Side-chain replacements in a minibinder against an RNase H type-1 domain-containing protein

The target was an RNase H type-1 domain-containing protein from Bilateria, possibly just one domain of it: MWYIFLNQWNCVSFFYDTFTTNAADFELYTDAASTLGFGGYFKGHWFCSSWPPELQNILDSDMSMAFRELYPIVVAAVLWGKHWTRKRIVFHCDNESTVNIINKGRSKVQDIMKLMRKLTWLAAINNFTFSSKHIPGVKNVIADSLSRFDFQTFRKEARKQMHKP

The starting minibinder was: QSSSKVELFISQLDNGEPDIKIEVTKEGDDYKSKVKVYDDDGELVSEEDFDSLEDVVEAFGEDEEKKEQIKALVKLLVEILIQ

All structures and binding effects described here were computed, not measured.

Design 1 combined Gly16Leu in a loop with Ile80Leu in the binder's helix. Gly16 had no steady contact, while Ile80 rested against target Leu55 and Tyr71. Predicted binding with the pair improved, and this became the running best. Leu16 only grazed target Arg155, but Leu80 added target Trp51, Pro52 and Phe67 as the binder shifted, and the helix also gained packing against target Val74 and Val78. Leucine branches farther from the backbone than isoleucine and may have fitted this aromatic pocket better, although neither replacement was tested alone.

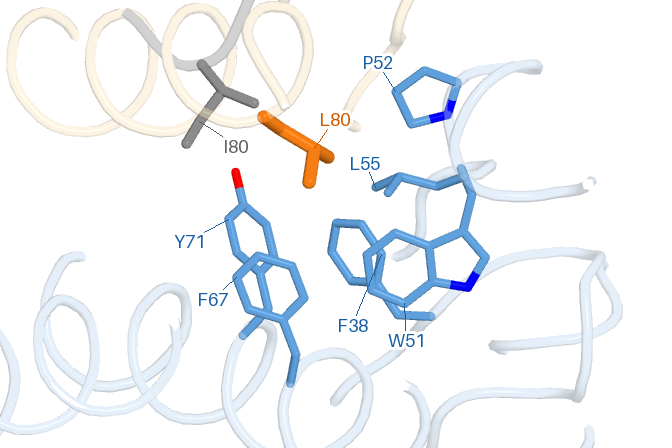
Ile80Leu, with the old side chain gray, the new one orange, and target residues including Trp51, Phe67 and Tyr71 blue. Here and below, any dashes link polar atoms that lie close in one sampled model; the text counts only contacts that most of the models share.

Design 2 made Glu7Gln, Leu8Val and Phe9Tyr in the first strand and Leu76Phe in the helix. The old strand residues met target Phe47, Cys48, Ser49 and Phe149, and Leu76 lay against target Val74, Val75, Val78 and Lys118. Predicted affinity declined steeply from the running best. Val8 lost target Phe47, and although Phe76 kept its neighbors, binder Glu79 lost its salt bridge and Leu80 lost target Trp51. A shorter strand side chain and a bulkier helix one may both have disturbed the fit.

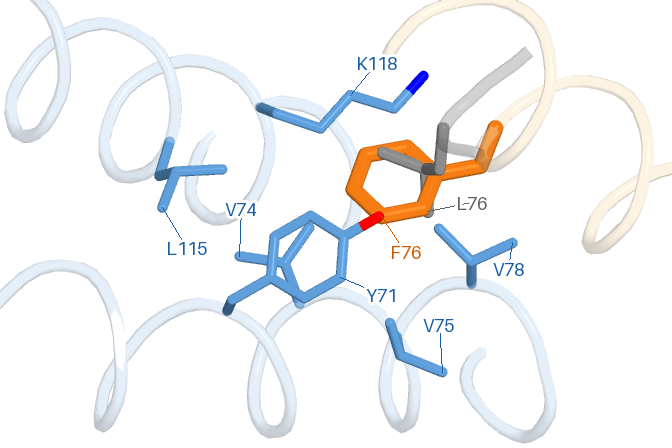
Leu76Phe among target Tyr71, Val74, Val75, Val78 and Lys118.

Design 3 carried Val6Lys in the first strand and Leu73Ala, Glu79Thr and Leu80Ala in the helix. Val6 had brushed target Ser49 and Ser50, Leu73 covered target Val78 and Leu79, Glu79 paired with target Lys118, and Leu80 filled the aromatic pocket. Against the target, this variant was predicted to perform far worse than the running best. No reliable binding pose emerged. Trimming two leucines and removing a salt bridge plausibly left the helix too little grip.

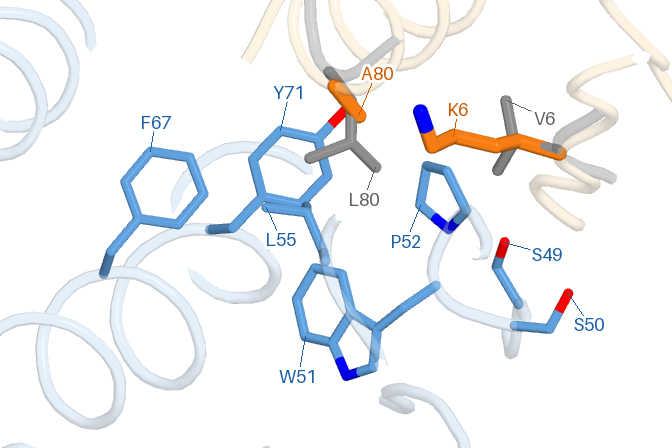
Leu80Ala and Val6Lys, laid onto the earlier pose, near target Ser49, Ser50, Trp51 and Tyr71.

Design 4 introduced Glu7Gln, Ser11Thr, Lys36Glu and Leu80Phe. In the first strand, Glu7 hydrogen-bonded to target Ser49 and Ser11 paired backbones with target Trp46. Lys36, in the third strand, had no steady partner, and Leu80 occupied its pocket. Placed in the running best, these replacements seemed strongly unfavorable to predicted binding. The binder shifted, Thr11 lost the backbone pairing, and Phe80 merely skimmed target Leu55. The rigid ring may have been too large for the pocket.

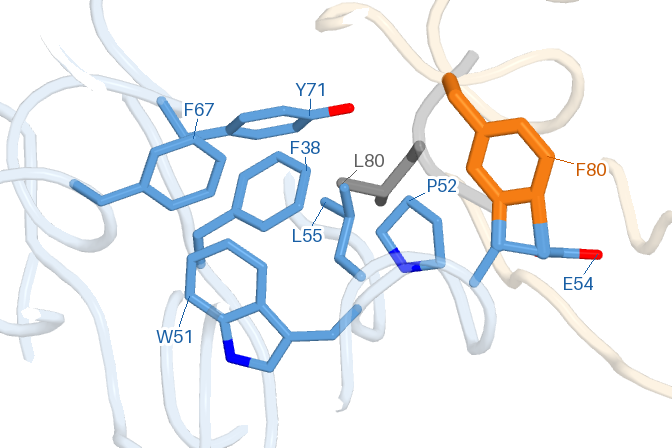
Leu80Phe beside target Trp51, Leu55, Phe67 and Tyr71.

Design 5 paired Val6Thr in the first strand with Glu65Gly in the helix. Both old residues made only light contact, Val6 with target Ser49 and Ser50, and Glu65 with target Lys82. Modelled binding worsened sharply, and the binder could not be placed with confidence. Such slight contacts did not explain the loss, though the flexibility of glycine could have destabilized the helix.

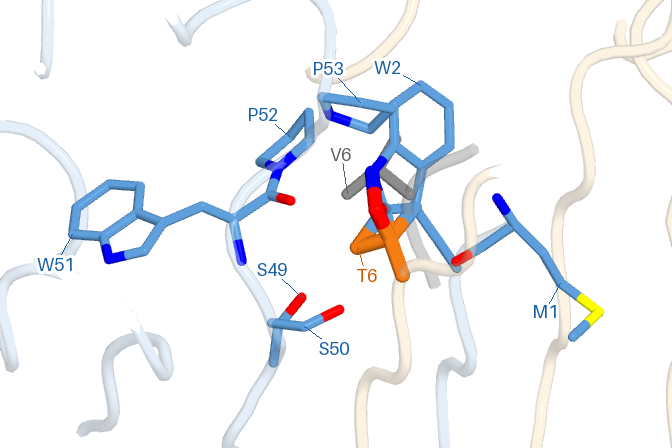
Val6Thr near target Ser49, Ser50 and Pro52.

Design 6 made Asn15Glu, at a loop position without steady contact, and Leu73Val, where the helix met target Val78 and Leu79. Computed affinity fell far below that of the running best. Val73 still touched both residues and Glu15 found no partner, but the pose moved. The contacts offered no clear cause; valine's shorter reach and lower helix propensity may have contributed.

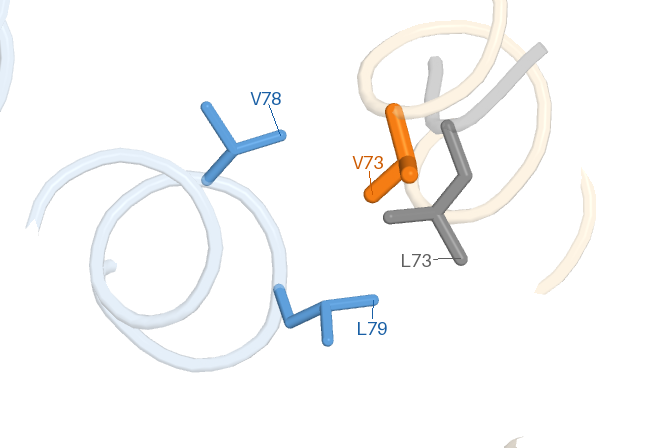
Leu73Val at target Val78 and Leu79, with the old binder laid onto the new pose.

Design 7 combined Ser11Glu, Asp14Tyr, Ala72Ser and Leu73Met. Ser11 had paired with target Trp46, loop residue Asp14 grazed target Arg159 and Met162, and both helix residues touched target Val78, with Leu73 also on target Leu79. The variant performed far worse than the running best in the prediction, which gave no dependable pose. A new charge on the pairing strand or altered helix packing could have been responsible.

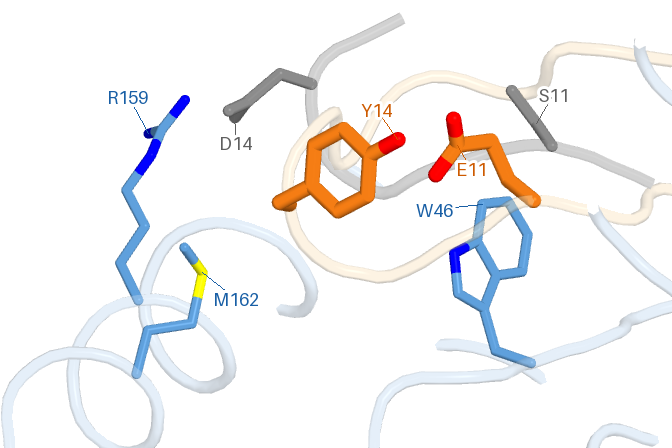
Ser11Glu and Asp14Tyr with target Trp46, Arg159 and Met162.

Design 8 tried Leu8His and Leu13Asn. Strand residue Leu8 lay on target Phe47 and Ser49, while loop residue Leu13 paired backbones with target Gly44 and touched target Phe154, Ala158 and Met162. The two replacements appeared highly unfavorable to modelled binding. His8 hydrogen-bonded to target Ser49 but left Phe47, and Asn13 traded its contacts for a backbone hydrogen bond with target His45. The new polar bonds probably did not repay the lost nonpolar packing.

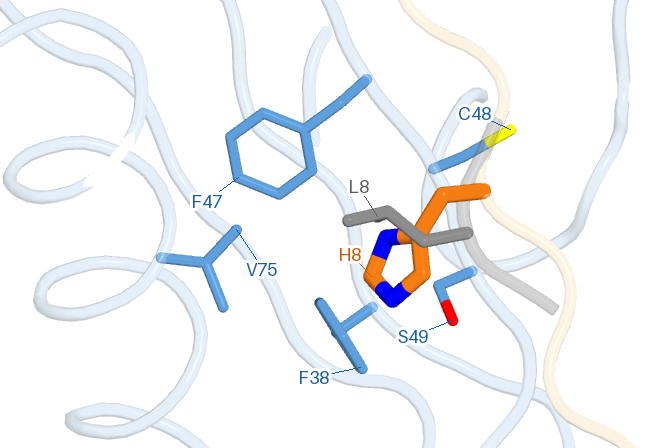
Leu8His beside target Phe47, Ser49 and Val75.

Design 9 carried Phe9Gln, Glu65Lys, Leu73Arg and Leu80Glu. Strand residue Phe9 had rested on target Cys48 and Phe149. Along the helix, Glu65 brushed target Lys82, and the two leucines covered their hydrophobic patches. Predicted binding with this set worsened greatly, leaving no trustworthy pose. Burying charge against nonpolar surface is costly, which made Arg73 and Glu80 likely contributors.

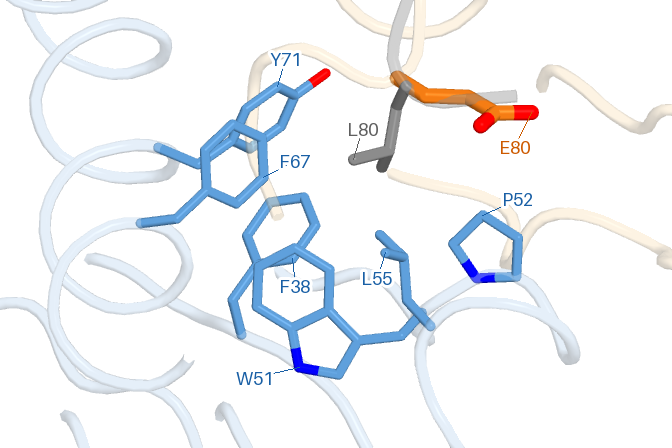
Leu80Glu, laid onto the earlier pose, among target Trp51, Leu55, Phe67 and Tyr71.

Design 10 made Ser11Asn, Gln12Glu and Ala59Ile. Ser11 paired with target Trp46 at the strand's end, Gln12 in the following loop contacted target His45 and Trp46, and loop residue Ala59 had no steady contact. Predicted affinity improved over the running best, so all three were carried forward. Asn11 preserved the backbone pairing, Glu12 now lay against target Leu79, and Ile59 stayed off the target. The loop may have settled more favorably, but no single replacement could be credited.

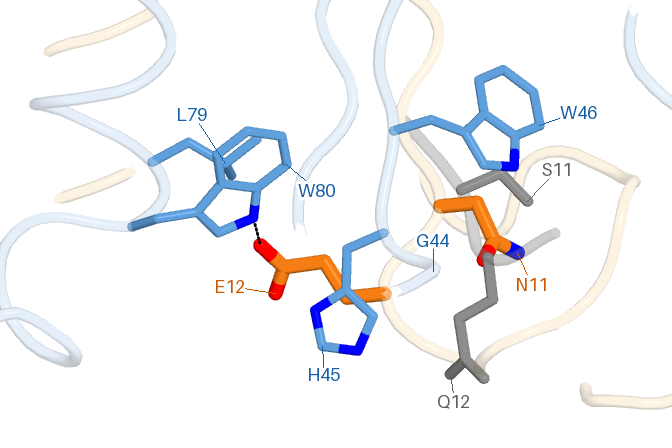
Ser11Asn and Gln12Glu near target His45, Trp46, Leu79 and Trp80.

Design 11 introduced Asp14His and Asn15Met in that loop and Gln83Asp at the C-terminus. Asp14 lightly touched target Lys43, Gly44, His45 and Met162, Asn15 made a backbone hydrogen bond with target Trp46, and Gln83 leaned on target Leu55. The variant was computed to perform far worse than the running best. His14 gained hydrogen bonds to target Lys43 and His45, and Met15 kept its bond, but Asp83 disengaged. The pose shifted and binder Leu8, Ile10 and Leu73 lost hydrophobic contacts, which may have outweighed the loop's gains.

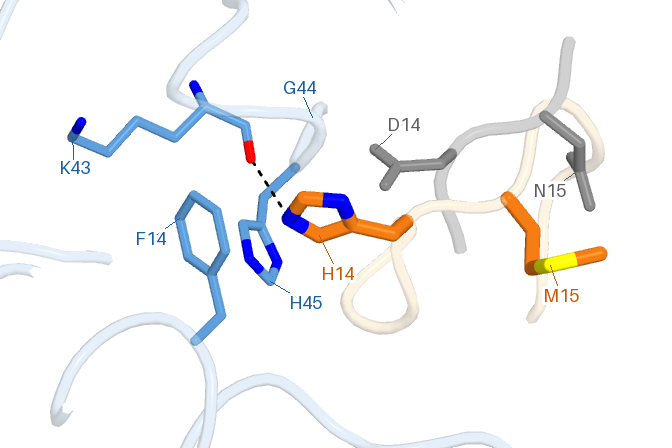
Asp14His and Asn15Met near target Phe14, Lys43, Gly44 and His45, with the old binder laid onto the new pose.

Design 12 paired Asp14Thr with Glu65Asp. Asp14 made the same light loop contacts, and Glu65 by now packed against target Lys82. In the running best, this pair seemed very unfavorable to predicted binding. Thr14 settled on target Gly44, while Asp65 had no steady contact. Aspartate is shorter than glutamate and a poorer helix former, so either property might have mattered, as might the loop change.

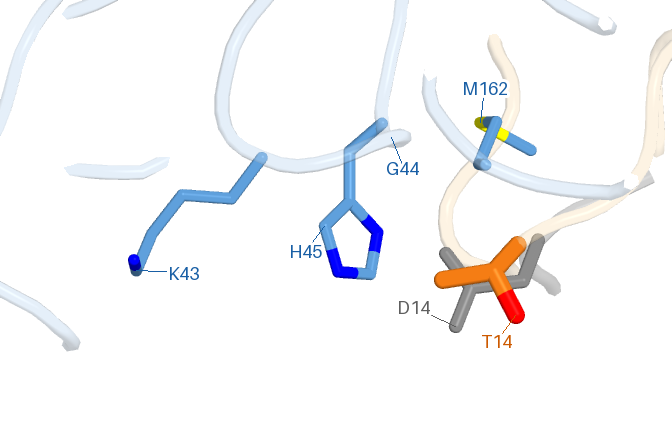
Asp14Thr beside target Lys43, Gly44, His45 and Met162.

Design 13 combined Val6Thr, Leu8Phe, Glu12Met and Glu79Tyr. Val6 had grazed target Ser49 and Ser50, Leu8 met target Phe47 and Ser49, Glu12 touched target Leu79, and Glu79 bridged to target Lys118. Computed binding worsened markedly. In a shifted pose, Thr6 reached target Pro52 and Phe8 added target Val75, but Met12 only brushed target His45 and Tyr79 had no partner. Binder Leu76 and Leu80 also lost contacts, suggesting that strand gains could not offset a loosened helix.

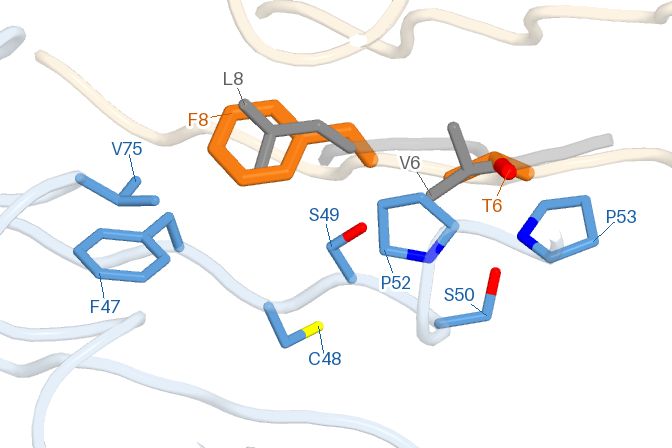
Leu8Phe and Val6Thr with target Phe47, Ser49, Pro52 and Val75.

Design 14 made Ser2Pro, Leu8Met and Ala72Gly. Ser2, near the N-terminus, had no steady contact, Leu8 lay on target Phe47 and Ser49, and helix residue Ala72 just reached target Val78. Expected affinity dropped far below the running best, with no credible pose to inspect. Proline and glycine both alter backbone preferences, but the cause could not be assigned.

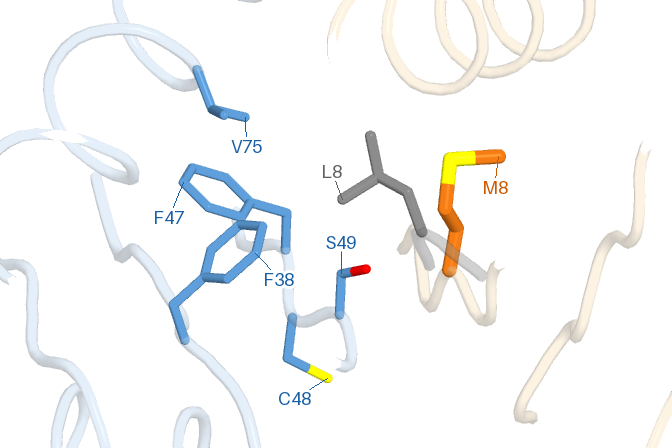
Leu8Met near target Phe38, Phe47, Ser49 and Val75.

Design 15 carried Glu12Tyr and Leu16Ile in the loop and Glu79Pro in the helix. Glu12 touched target Leu79, Leu16 now rested on target Phe154, Arg155 and Arg159, and Glu79 paired with target Lys118. Against the target, the modelled variant did far worse than the running best. Tyr12 made a backbone hydrogen bond with target His45 and Ile16 added target Met162, but the pose moved and Pro79 met target Glu54 instead. Proline removed the salt bridge and, lacking an amide hydrogen, probably distorted the helix beside binder Leu80.

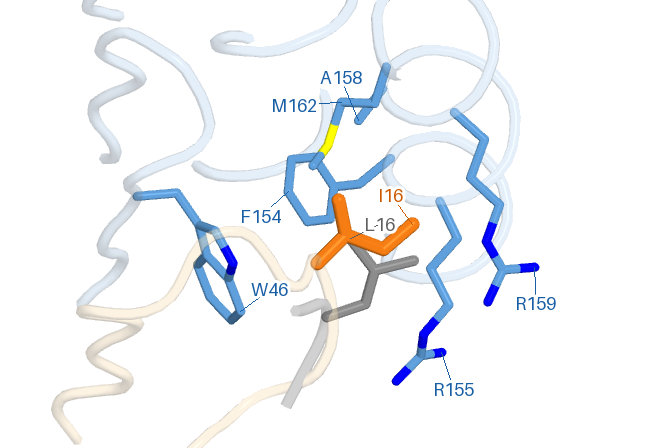
Leu16Ile among target Phe154, Arg155, Arg159 and Met162.

Design 16 introduced Ala72Val, Glu79Arg, Leu80Phe and Gln83Asn in and just beyond the helix. The old residues had contacted target Val78, Lys118, the aromatic pocket and Leu55, respectively. Together the replacements appeared strongly unfavorable to computed binding. Val72 packed against target Val78, but Arg79 and Asn83 had no steady contacts, and Phe80 kept only target Tyr71. Arginine may have been repelled by target Lys118, and phenylalanine again seemed a poor fit for the pocket.

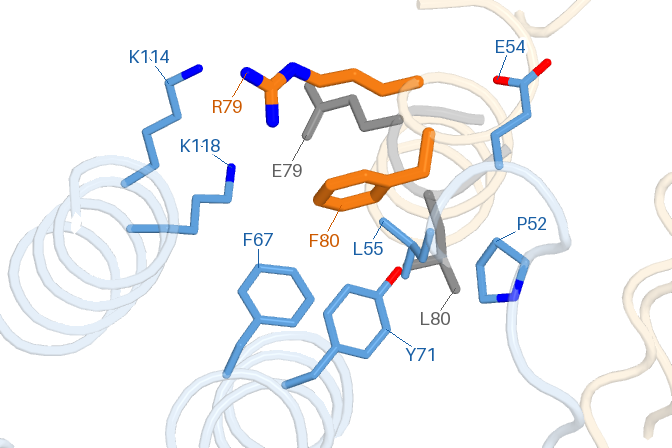
Leu80Phe and Glu79Arg near target Leu55, Phe67, Tyr71 and Lys118.

Design 17 combined Leu13Lys and Asp40Glu in loops, Tyr38Phe in the third strand, and Ala72Gly in the helix. In the running best, the first three positions had no steady contact, and Ala72 skimmed target Val78. Predicted binding with these replacements improved, making this the new running best. Their own contacts were unchanged, although binder Glu12 gained packing against target His45. The contacts explained little, and an indirect effect on the loop or fold was possible.

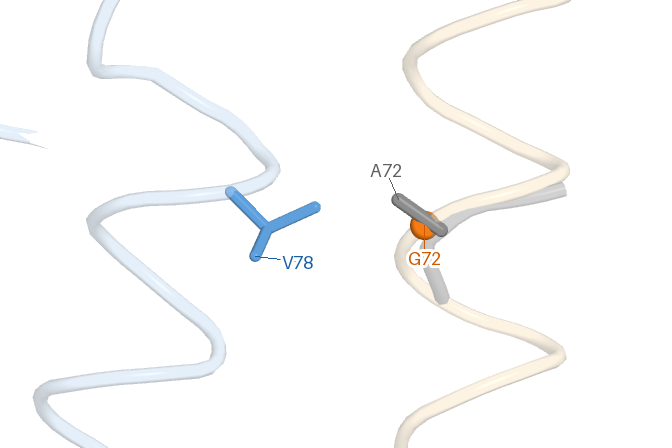
Ala72Gly beside target Val78.

Design 18 paired Leu8Met with Ser52Asp. Leu8 lay against target Phe47 and Ser49, while loop residue Ser52 had no steady partner. Predicted affinity showed no real departure from the running best, which was retained. Met8 kept target Ser49 and exchanged Phe47 for Phe38 and Val75, apparently an even hydrophobic trade, and Asp52 stayed clear. Since Met8 and Gly72 were tolerated together here, the loss in design 14 may have come from Ser2Pro or the different background.

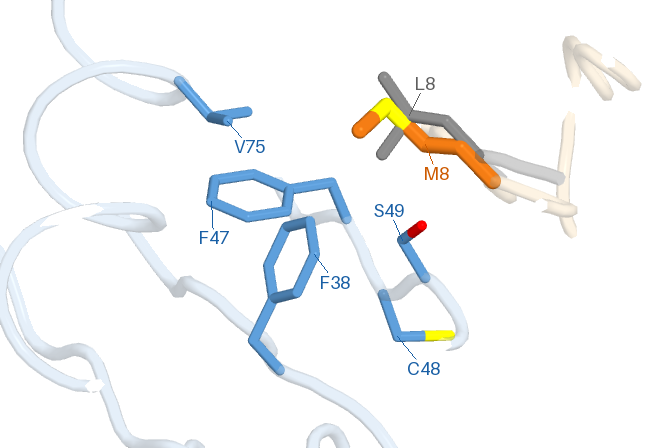
Leu8Met among target Phe38, Phe47, Ser49 and Val75.

The overall best was design 17, predicted to bind far better than the start, with a confidently modelled interface. It carried Ser11Asn, Gln12Glu, Leu13Lys, Gly16Leu, Tyr38Phe, Asp40Glu, Ala59Ile, Ala72Gly and Ile80Leu.

Its sequence was: QSSSKVELFINEKDNLEPDIKIEVTKEGDDYKSKVKVFDEDGELVSEEDFDSLEDVVEIFGEDEEKKEQIKGLVKLLVELLIQ

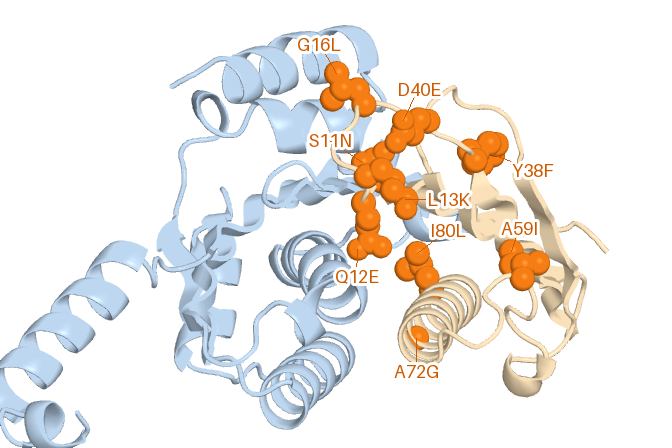
The whole final complex, with the target pale blue, the binder pale orange, and side chains that differ from the start as orange spheres.

The predictions favored a binder that held this target with a paired strand and a hydrophobic helix face. On the strand, binder Phe9 and Asn11 paired backbones with target Cys48 and Trp46, and position 8 suited leucine or methionine. In the following loop, the best design placed Glu12 against target His45, Leu79 and Trp80, and Leu16 against target Phe154, Arg155 and Arg159. On the helix, the predictions favored leucines at 73 and 76 over the patch around target Val78, leucine at 80 in the pocket of target Trp51, Phe67 and Tyr71, and glutamates at 65 and 79 facing target Lys82 and Lys118.

They disfavored designs with alanine, phenylalanine or glutamate at binder position 80, valine or histidine at 8, or any tested replacement of Glu65, Leu73, Leu76 or Glu79. Extra contacts at the edge did not rescue designs that lost central packing. Because every design changed several residues at once, these preferences were inferred from combinations and not from isolated replacements.